Substitutions in a minibinder against a cyanobacterial protein

The target was a cyanobacteria-specific protein containing a UvrC-like endonuclease domain, and the sequence used may be one domain of it.

Target sequence: MEKFNVNNISKQNRQFELFGSNVNTSINFQNSNNLKIKGEILTEWRNRIYNHQYKISKDTHNKTFRQTSLPISTISNERKIDPFSLQPLSLNFWRTNQYIHNGPAMYFVIDSMENSKIILYIGETNSANKRWKGEHDCKNYLMNYKEALAHNKLSSHQDIRFFLDVPKEVKLRRKLEQQLIYLWLPPFNKETRDRWATTFINN

Starting binder, 71 residues: MSDEEILIRLFRLAKRAIPLIQAVRELKYEVEERYGEEDEDAKELDEIEDELEDVLDDLQDAIYRVQKRMQ

Structure prediction before any mutation:
């Protein structure tokens, strides 16, 4: 078993079978009012985001491990954070007794599909143990995204991850948030949404 | 009624809840600005917002259960 327990992290049986089984449960959305998003467009959009973030992930890893003539302290704070290495929690973490330190944090909403992970949204909070009340535009994009996946018989798993070593002062924390947003270019943040033409998801 | 039809309807319900929650939150902020954060109507709107967020979470759980059943 991998380093996580699916019963403790997510009620969605992550299922050890990532192959084949969903074909037998095909969903017929022909009578759906919102059948305009083609799976090819959704997949290509996701792949473009993945390609950018994969490059960033490799760049961050290389700078962390490489010996340089510059001290490690010269690496900017947002480049020291690897969101994909953080512990995944369910999006309803406050309802499922998942324990998070009470205090400020940076958080990352991550989408996992087969062999790829992307960051969909980056935010900050002054209290990581409270209900996630992120922008309603983000929640709307997430819901429409999930619907589009279901319509096209695609499946993915979303989680939220917290980075706790952040400034307590809100101005500094929001500066870090902006730096992370412009580094990773998540598609559902307002600042970077147009970079990927994401509005097609939000009919 | 098929599971596919149930799933479609659940997504519709969830998508309608999102703008309602936003409208309640906006009204809460307006009441707080006018009467203060300790105002009783502002506190009531805060509770209504939380209850609506719980409903949305329950709808998402229902979506998950229907999807799981269809596997």
């Amino acid at each position: 078993m991998e380093k996580f327990n699916v019963n403790n992290i997510s009620k969605q049986n992550r299922q050890f079978e990532l192959f084949g089984s969903n074909v037998n449960t095909s969903i017929n959305f022909q009578n759906s009012n919102n059948l305009k998003i083609k799976g090819e467009i959704l997949t290509e959009w996701r792949n473009r985001i993945y390609n950018h973030q994969y490059k960033i992930s490799k760049d961050t890893h290389n700078k962390t491990f490489r010996q340089t003539s510059l001290p490690i302290s010269t690496i900017s704070n947002e480049r020291k954070i690897d969101p994909f290495s953080l512990q995944p929690l369910s999006l309803n973490f406050w309802r499922t007794n998942q324990y998070i330190h009470n205090g400020p944090a940076m958080y990352f909403v991550i989408d996992s599909m087969e062999n790829s992970k992307i960051i969909l949204y980056i935010g900050e909070t002054n209290s990581a143990n409270k209900r996630w009340k992120g922008e309603h535009d983000c929640k709307n994009y997430l819901m429409n995204y999930k619907e589009a996946l279901a319509h096209n018989k695609l499946s993915s798993h979303q989680d939220i991850r917290f980075f706790l070593d952040v400034p307590k002062e809100v101005k500094l924390r929001r500066k870090l948030e902006q730096q992370l947003i412009y580094l990773w270019l998540p598609p559902f943040n307002k600042e970077t949404r147009d970079r990927w033409a994401t509005t097609f998801i939000n009919n | 009624m098929s599971d596919e039809e149930i799933l479609i309807r659940l997504f519709r319900l969830a998508k309608r809840a999102i703008p309602l929650i936003q409208a309640v939150r906006e009204l809460k902020y307006e009441v707080e600005e006018r009467y203060g954060e300790e105002d009783e109507d502002a506190k009531e709107l805060d509770e209504i917002e939380d209850e609506l967020e719980d409903v949305l979470d329950d709808l998402q759980d229902a979506i998950y259960r229907v999807q799981k059943r269809m596997q």

The binder met the site with two helices. Helix 1 lay along a helical stretch of the target from H136 to A150, centred on M143. Helix 2 turned acidic side chains toward the target's basic R95, R131, K133 and K139. All structures and binding changes described here were computed, not observed. Substitutions always refer to the binder, and each variant was built from and compared with the best sequence so far, called the working design.

Variant 1. E4D+I8R+M70H replaced two residues early in helix 1 and one at the end of helix 2, none in lasting contact with the target. Predicted binding was preserved, and the starting sequence remained the working design. The new side chains also stayed out of the interface, which probably explains the tolerance.

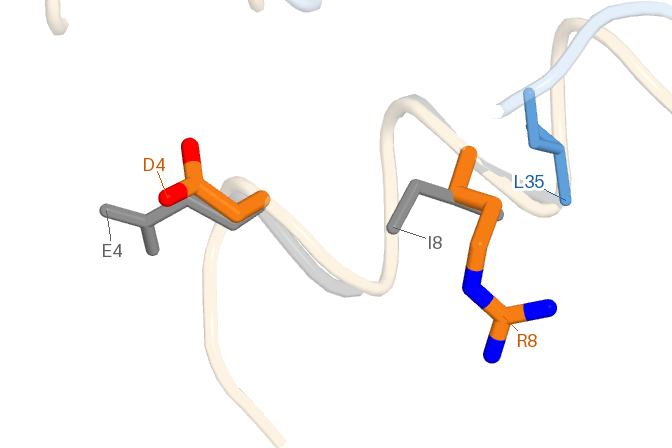
Binder I8R+E4D near target L35, with old side chains in gray, new ones in orange and target residues in blue. Dashes in these pictures mark polar contacts in a single prediction; some don't hold up in repeat predictions, and the text doesn't count them.

Variant 2. E4F+I8L+Q22L altered helix 1, where only Q22 of the three had touched the target, at H136. By the model's reckoning this was a weaker binder, and it was set aside. F4 and L8 reached target A150 and H151, while L22 stayed against H136. On helix 2, D57 gained contact with target W94 but lost its salt bridge to R95, and binder Q60 lost its hydrogen bond to target K146. The added nonpolar contacts may not have repaid these polar losses.

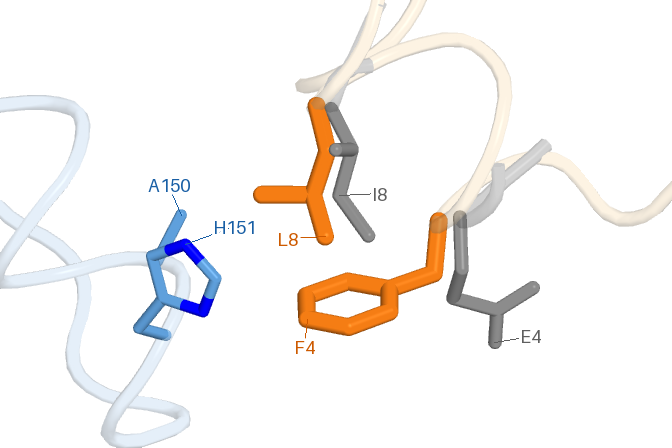
Binder I8L+E4F with target A150 and H151.

Variant 3. In Q22H+L56I+D58E, Q22 had rested against target H136, L56 had grazed target M143, and D58 had paired with target R95. The change hurt predicted binding severely and was dropped. The variant could not be placed reliably on the target, so no contacts explain why such mild substitutions cost so much.

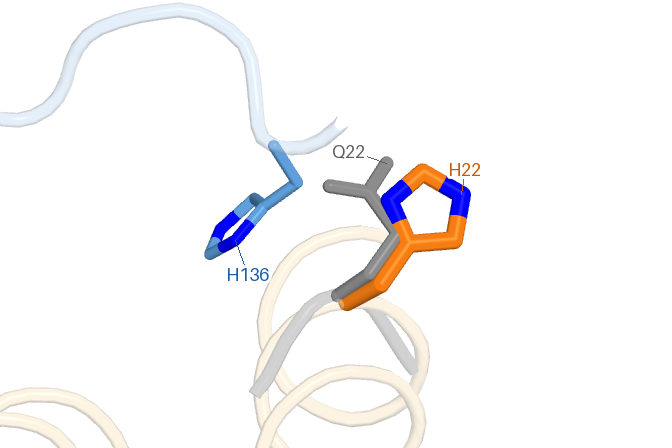
Binder Q22H with target H136.

Variant 4. F11Y+I18E changed two hydrophobic residues of helix 1. F11 had lain against target M143, K146, E147 and A150, and I18 against target K139, N140 and M143. Modelled binding was greatly impaired, and neither substitution was kept. No dependable complex emerged. Burying a hydroxyl or a carboxylate near the methionine would plausibly be costly, since both must shed water.

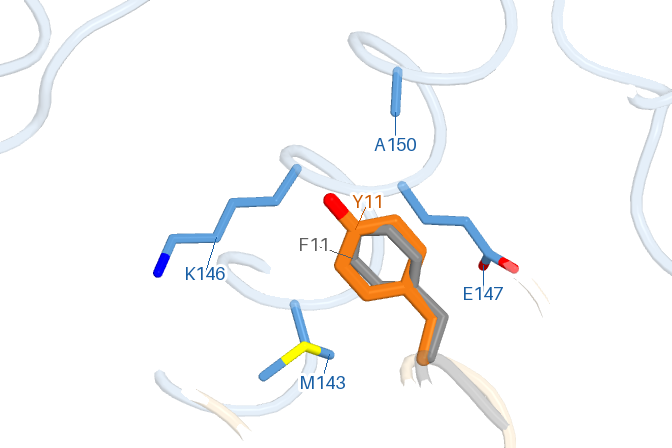
Binder F11Y with target M143, K146, E147 and A150.

Variant 5. P19Q+D57A replaced a helix 1 proline outside the interface and a helix 2 aspartate that had formed salt bridges with target R95 and R131. The model rated this a stronger binder, and it became the working design. The binder shifted, setting A57 against target N92 and R95, and D50 against target R131. Binder K15 lost target M143, and binder Q60 its hydrogen bond to K146. Both substitutions favor helix formation, which may have outweighed the lost interactions, but neither was tested alone.

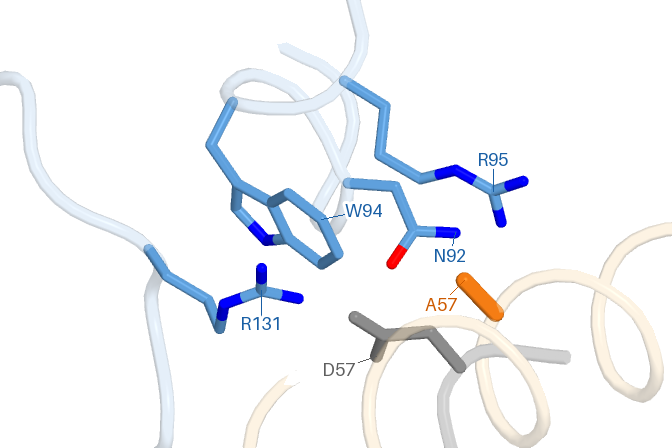
Binder D57A with target N92, W94, R95 and R131.

Variant 6. R9T+Q22K+E33R changed three helix 1 residues, of which only Q22 had met the target, at H136. The change was neutral for predicted binding and was not adopted. Although the binder moved, K22 still lay against target H136 and the other two stayed free. The lysine's methylene chain probably stood in for that of glutamine.

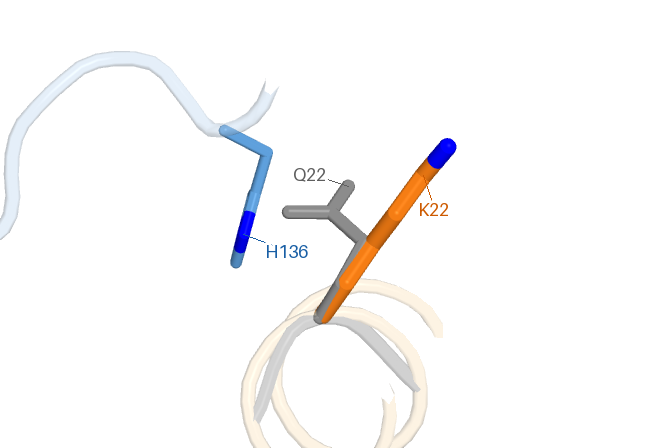
Binder Q22K with target H136.

Variant 7. In A14K+D46A+A57T, A14 had sat against target M143, D46 had paired with target K133, and A57 had touched target N92 and R95. Computed binding was severely impaired, and the working design stood. With no trustworthy complex, the cause is uncertain. Lysine may have been too large for the space beside M143, while alanine at position 46 could not form a salt bridge.

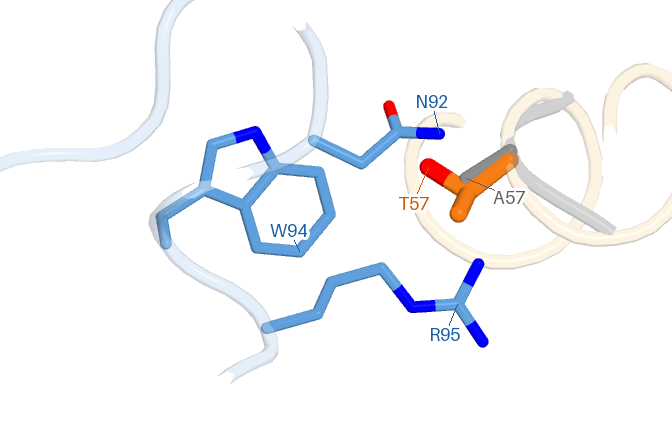
Binder A57T with target N92, W94 and R95.

Variant 8. I8H+F11R+A57L replaced the non-contacting I8, the aromatic ring spanning target M143 to A150, and the alanine beside target N92 and R95. The model judged this a far weaker binder, and it was discarded. No bound arrangement was convincing. Arginine probably suited the ring's largely nonpolar contacts poorly, although leucine may also have crowded position 57.

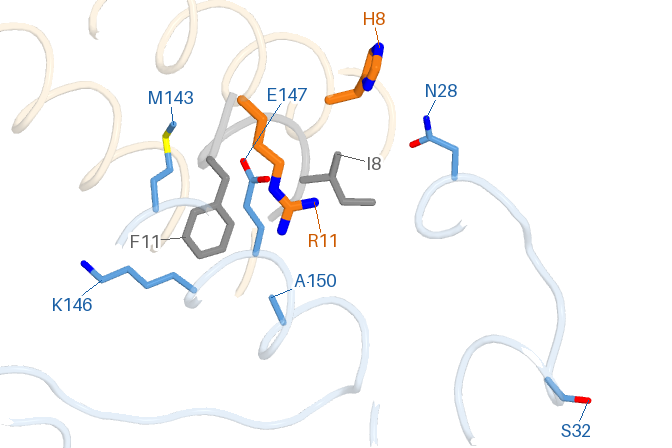
Binder F11R+I8H with target residues including M143, K146, E147 and A150.

Variant 9. In K15L+I18Q+D46R, K15 had made a hydrogen bond to target N144 and a salt bridge to E147. I18 had touched target K139 and M143, and D46 had paired with target K133. The change hurt modelled binding badly and was rejected. In a shifted complex, L15 touched target M143 and N144. Q18 kept the isoleucine's neighbors and hydrogen-bonded to target N140 and the K139 backbone. R46 found no partner, while binder D61 paired with target R95. The new bonds apparently did not compensate for two lost salt bridges and a more polar position 18.

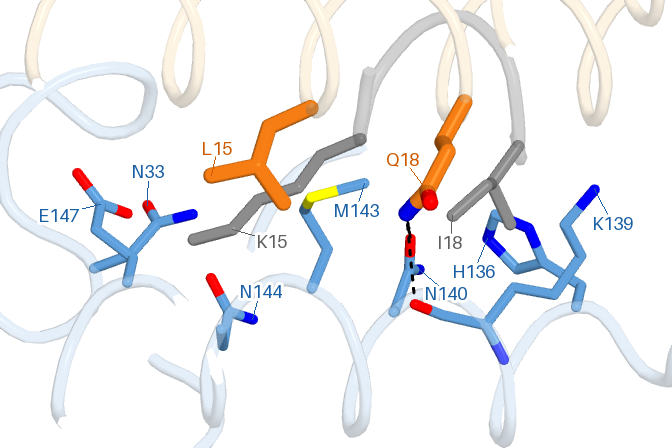
Binder K15L+I18Q with target residues including K139, N140, M143, N144 and E147.

Variant 10. In Q22K+E53D+Q60E, Q22 had touched target H136, E53 had touched target R131 and paired with K139, and Q60 had lain against target M143. Predicted binding improved, and this became the working design. As the binder resettled, K22 formed a salt bridge with target D137, and D53 with both target R131 and K139. E60 kept target M143 and added a hydrogen bond to N92. Binder K15 regained target M143 but lost its bond to N144. Better charge pairing is the likely reason, although Q22K had brought no evident gain in variant 6.

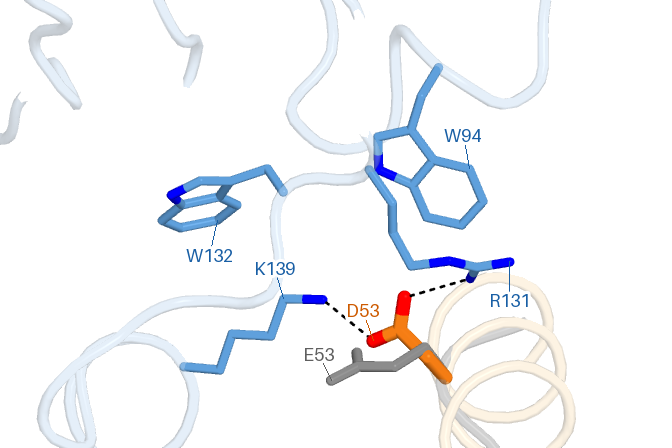
Binder E53D with target W94, R131, W132 and K139.

Variant 11. L27A+D39N+E51R changed one residue in each helix and one in the connecting loop, none engaged with the target. By the model's reckoning it was about as good a binder as the working design, which was retained. The new residues made no lasting contacts, and binder D54 lost its contact with target W94, apparently at little cost.

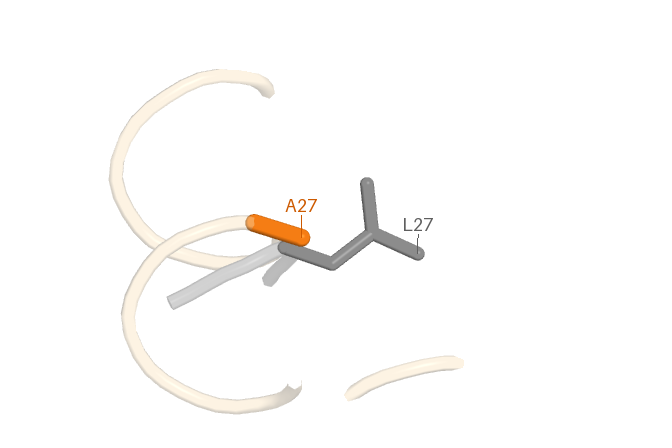
Binder L27A, with no target residue near enough to be drawn.

Variant 12. R16Q+I21A+Y29K replaced three helix 1 residues that had no persistent target partner. The change helped predicted binding and was carried forward. A21 now touched target H136, as did binder I18 and K22, and binder R25 reached target G134. Q16 and K29 stayed free. Binder D53 lost its salt bridge to target R131, and D54 its contact with target W94. The smaller residue at 21 may have let the helix settle against the histidine, though its contribution was not isolated.

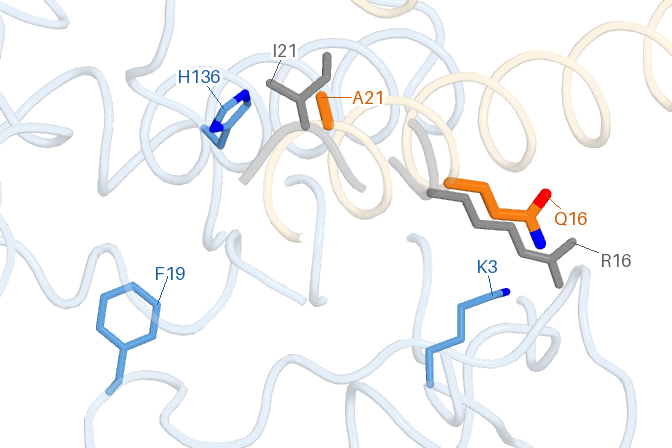
Binder I21A+R16Q with target K3, F19 and H136.

Variant 13. In I18K+A21S+D50A, I18 had touched target H136, K139, N140 and M143, and A21 had touched target H136. D50 had paired with target R131 and K133 and made a backbone hydrogen bond with R131. Computed binding was greatly impaired, so the working design was kept. The model found no credible placement. Putting a lysine beside target K139 and removing a well-connected carboxylate were both plausible causes.

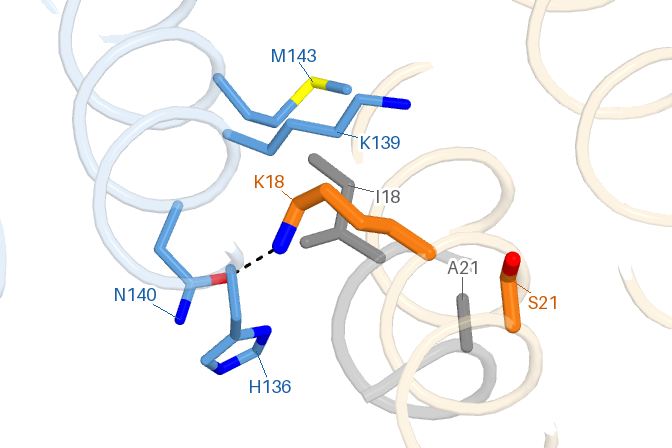
Binder I18K+A21S with target H136, K139, N140 and M143.

Variant 14. In F11K+A57L+Q67I, F11 had covered target M143, K146, E147 and A150, A57 had adjoined target N92 and R95, and Q67 had just brushed target A150. The model ranked this a far weaker binder, and it was set aside. Its position on the target was unresolved. As in variant 8, a positive charge at 11 accompanied leucine at 57, so either or both could have been responsible.

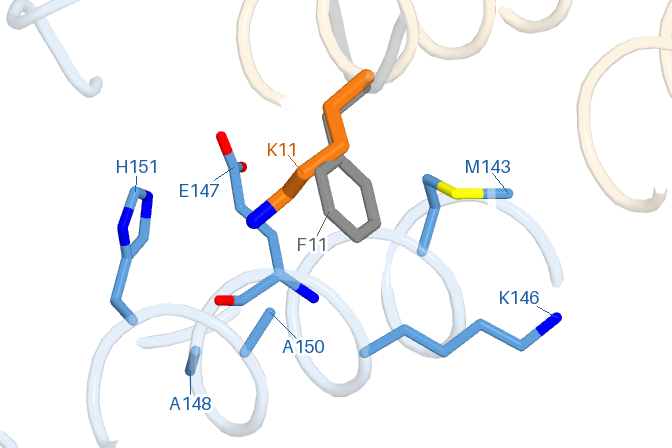
Binder F11K with target residues including M143, K146, E147 and A150.

Variant 15. I8A+E51A+D53L replaced two residues outside the interface and the aspartate that had touched target R131 and paired with K139. The change hurt predicted binding greatly and was not kept. The binder took a different orientation, with L53 against target K139 and M143, A51 grazing target R131, and A8 still free. Losing the charge at 53 may have removed an anchor for helix 2.

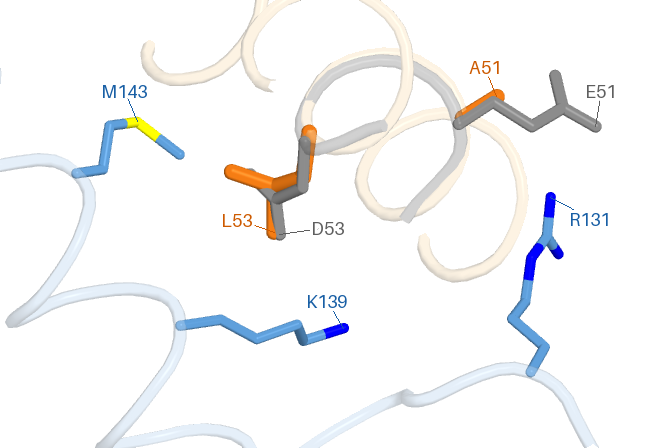
Binder D53L+E51A with target R131, K139 and M143.

The best design overall was variant 12, which carried R16Q+P19Q+I21A+Q22K+Y29K+E53D+D57A+Q60E. It was predicted to bind far better than the starting sequence, with a confidently modelled interface.

Final binder: MSDEEILIRLFRLAKQAIQLAKAVRELKKEVEERYGEEDEDAKELDEIEDELDDVLADLEDAIYRVQKRMQ

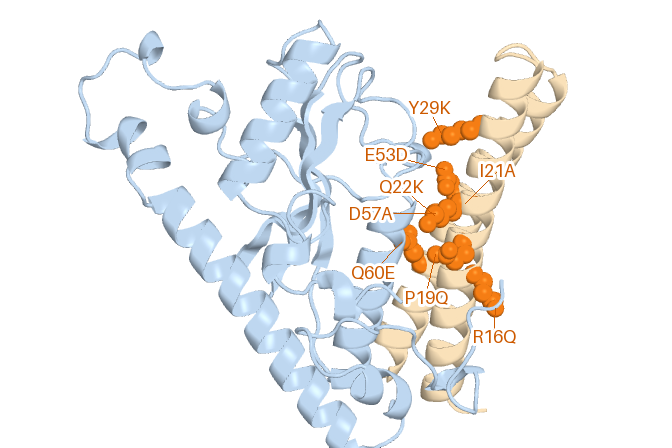
The whole final complex, with the target in pale blue, the binder in pale orange and side chains that differ from the start as orange spheres.

On helix 1, the predictions favor a nonpolar face of F11, A14 and I18 around target M143. Beside it they favor a small residue at 21 against target H136, and lysines at 15 and 22 to pair with target E147 and D137. On helix 2 they favor acids: D46, D50, D53, D54 and D58 for the target's R95, R131, K133 and K139, and E60 for target N92 and K146, with a compact alanine at 57. They argue against polar or charged replacements at 11, 14 and 18, bulkier nonpolar residues at 57, and loss of the acids at 46, 50 and 53. Each of these preferences is inferred from substitutions made in combination.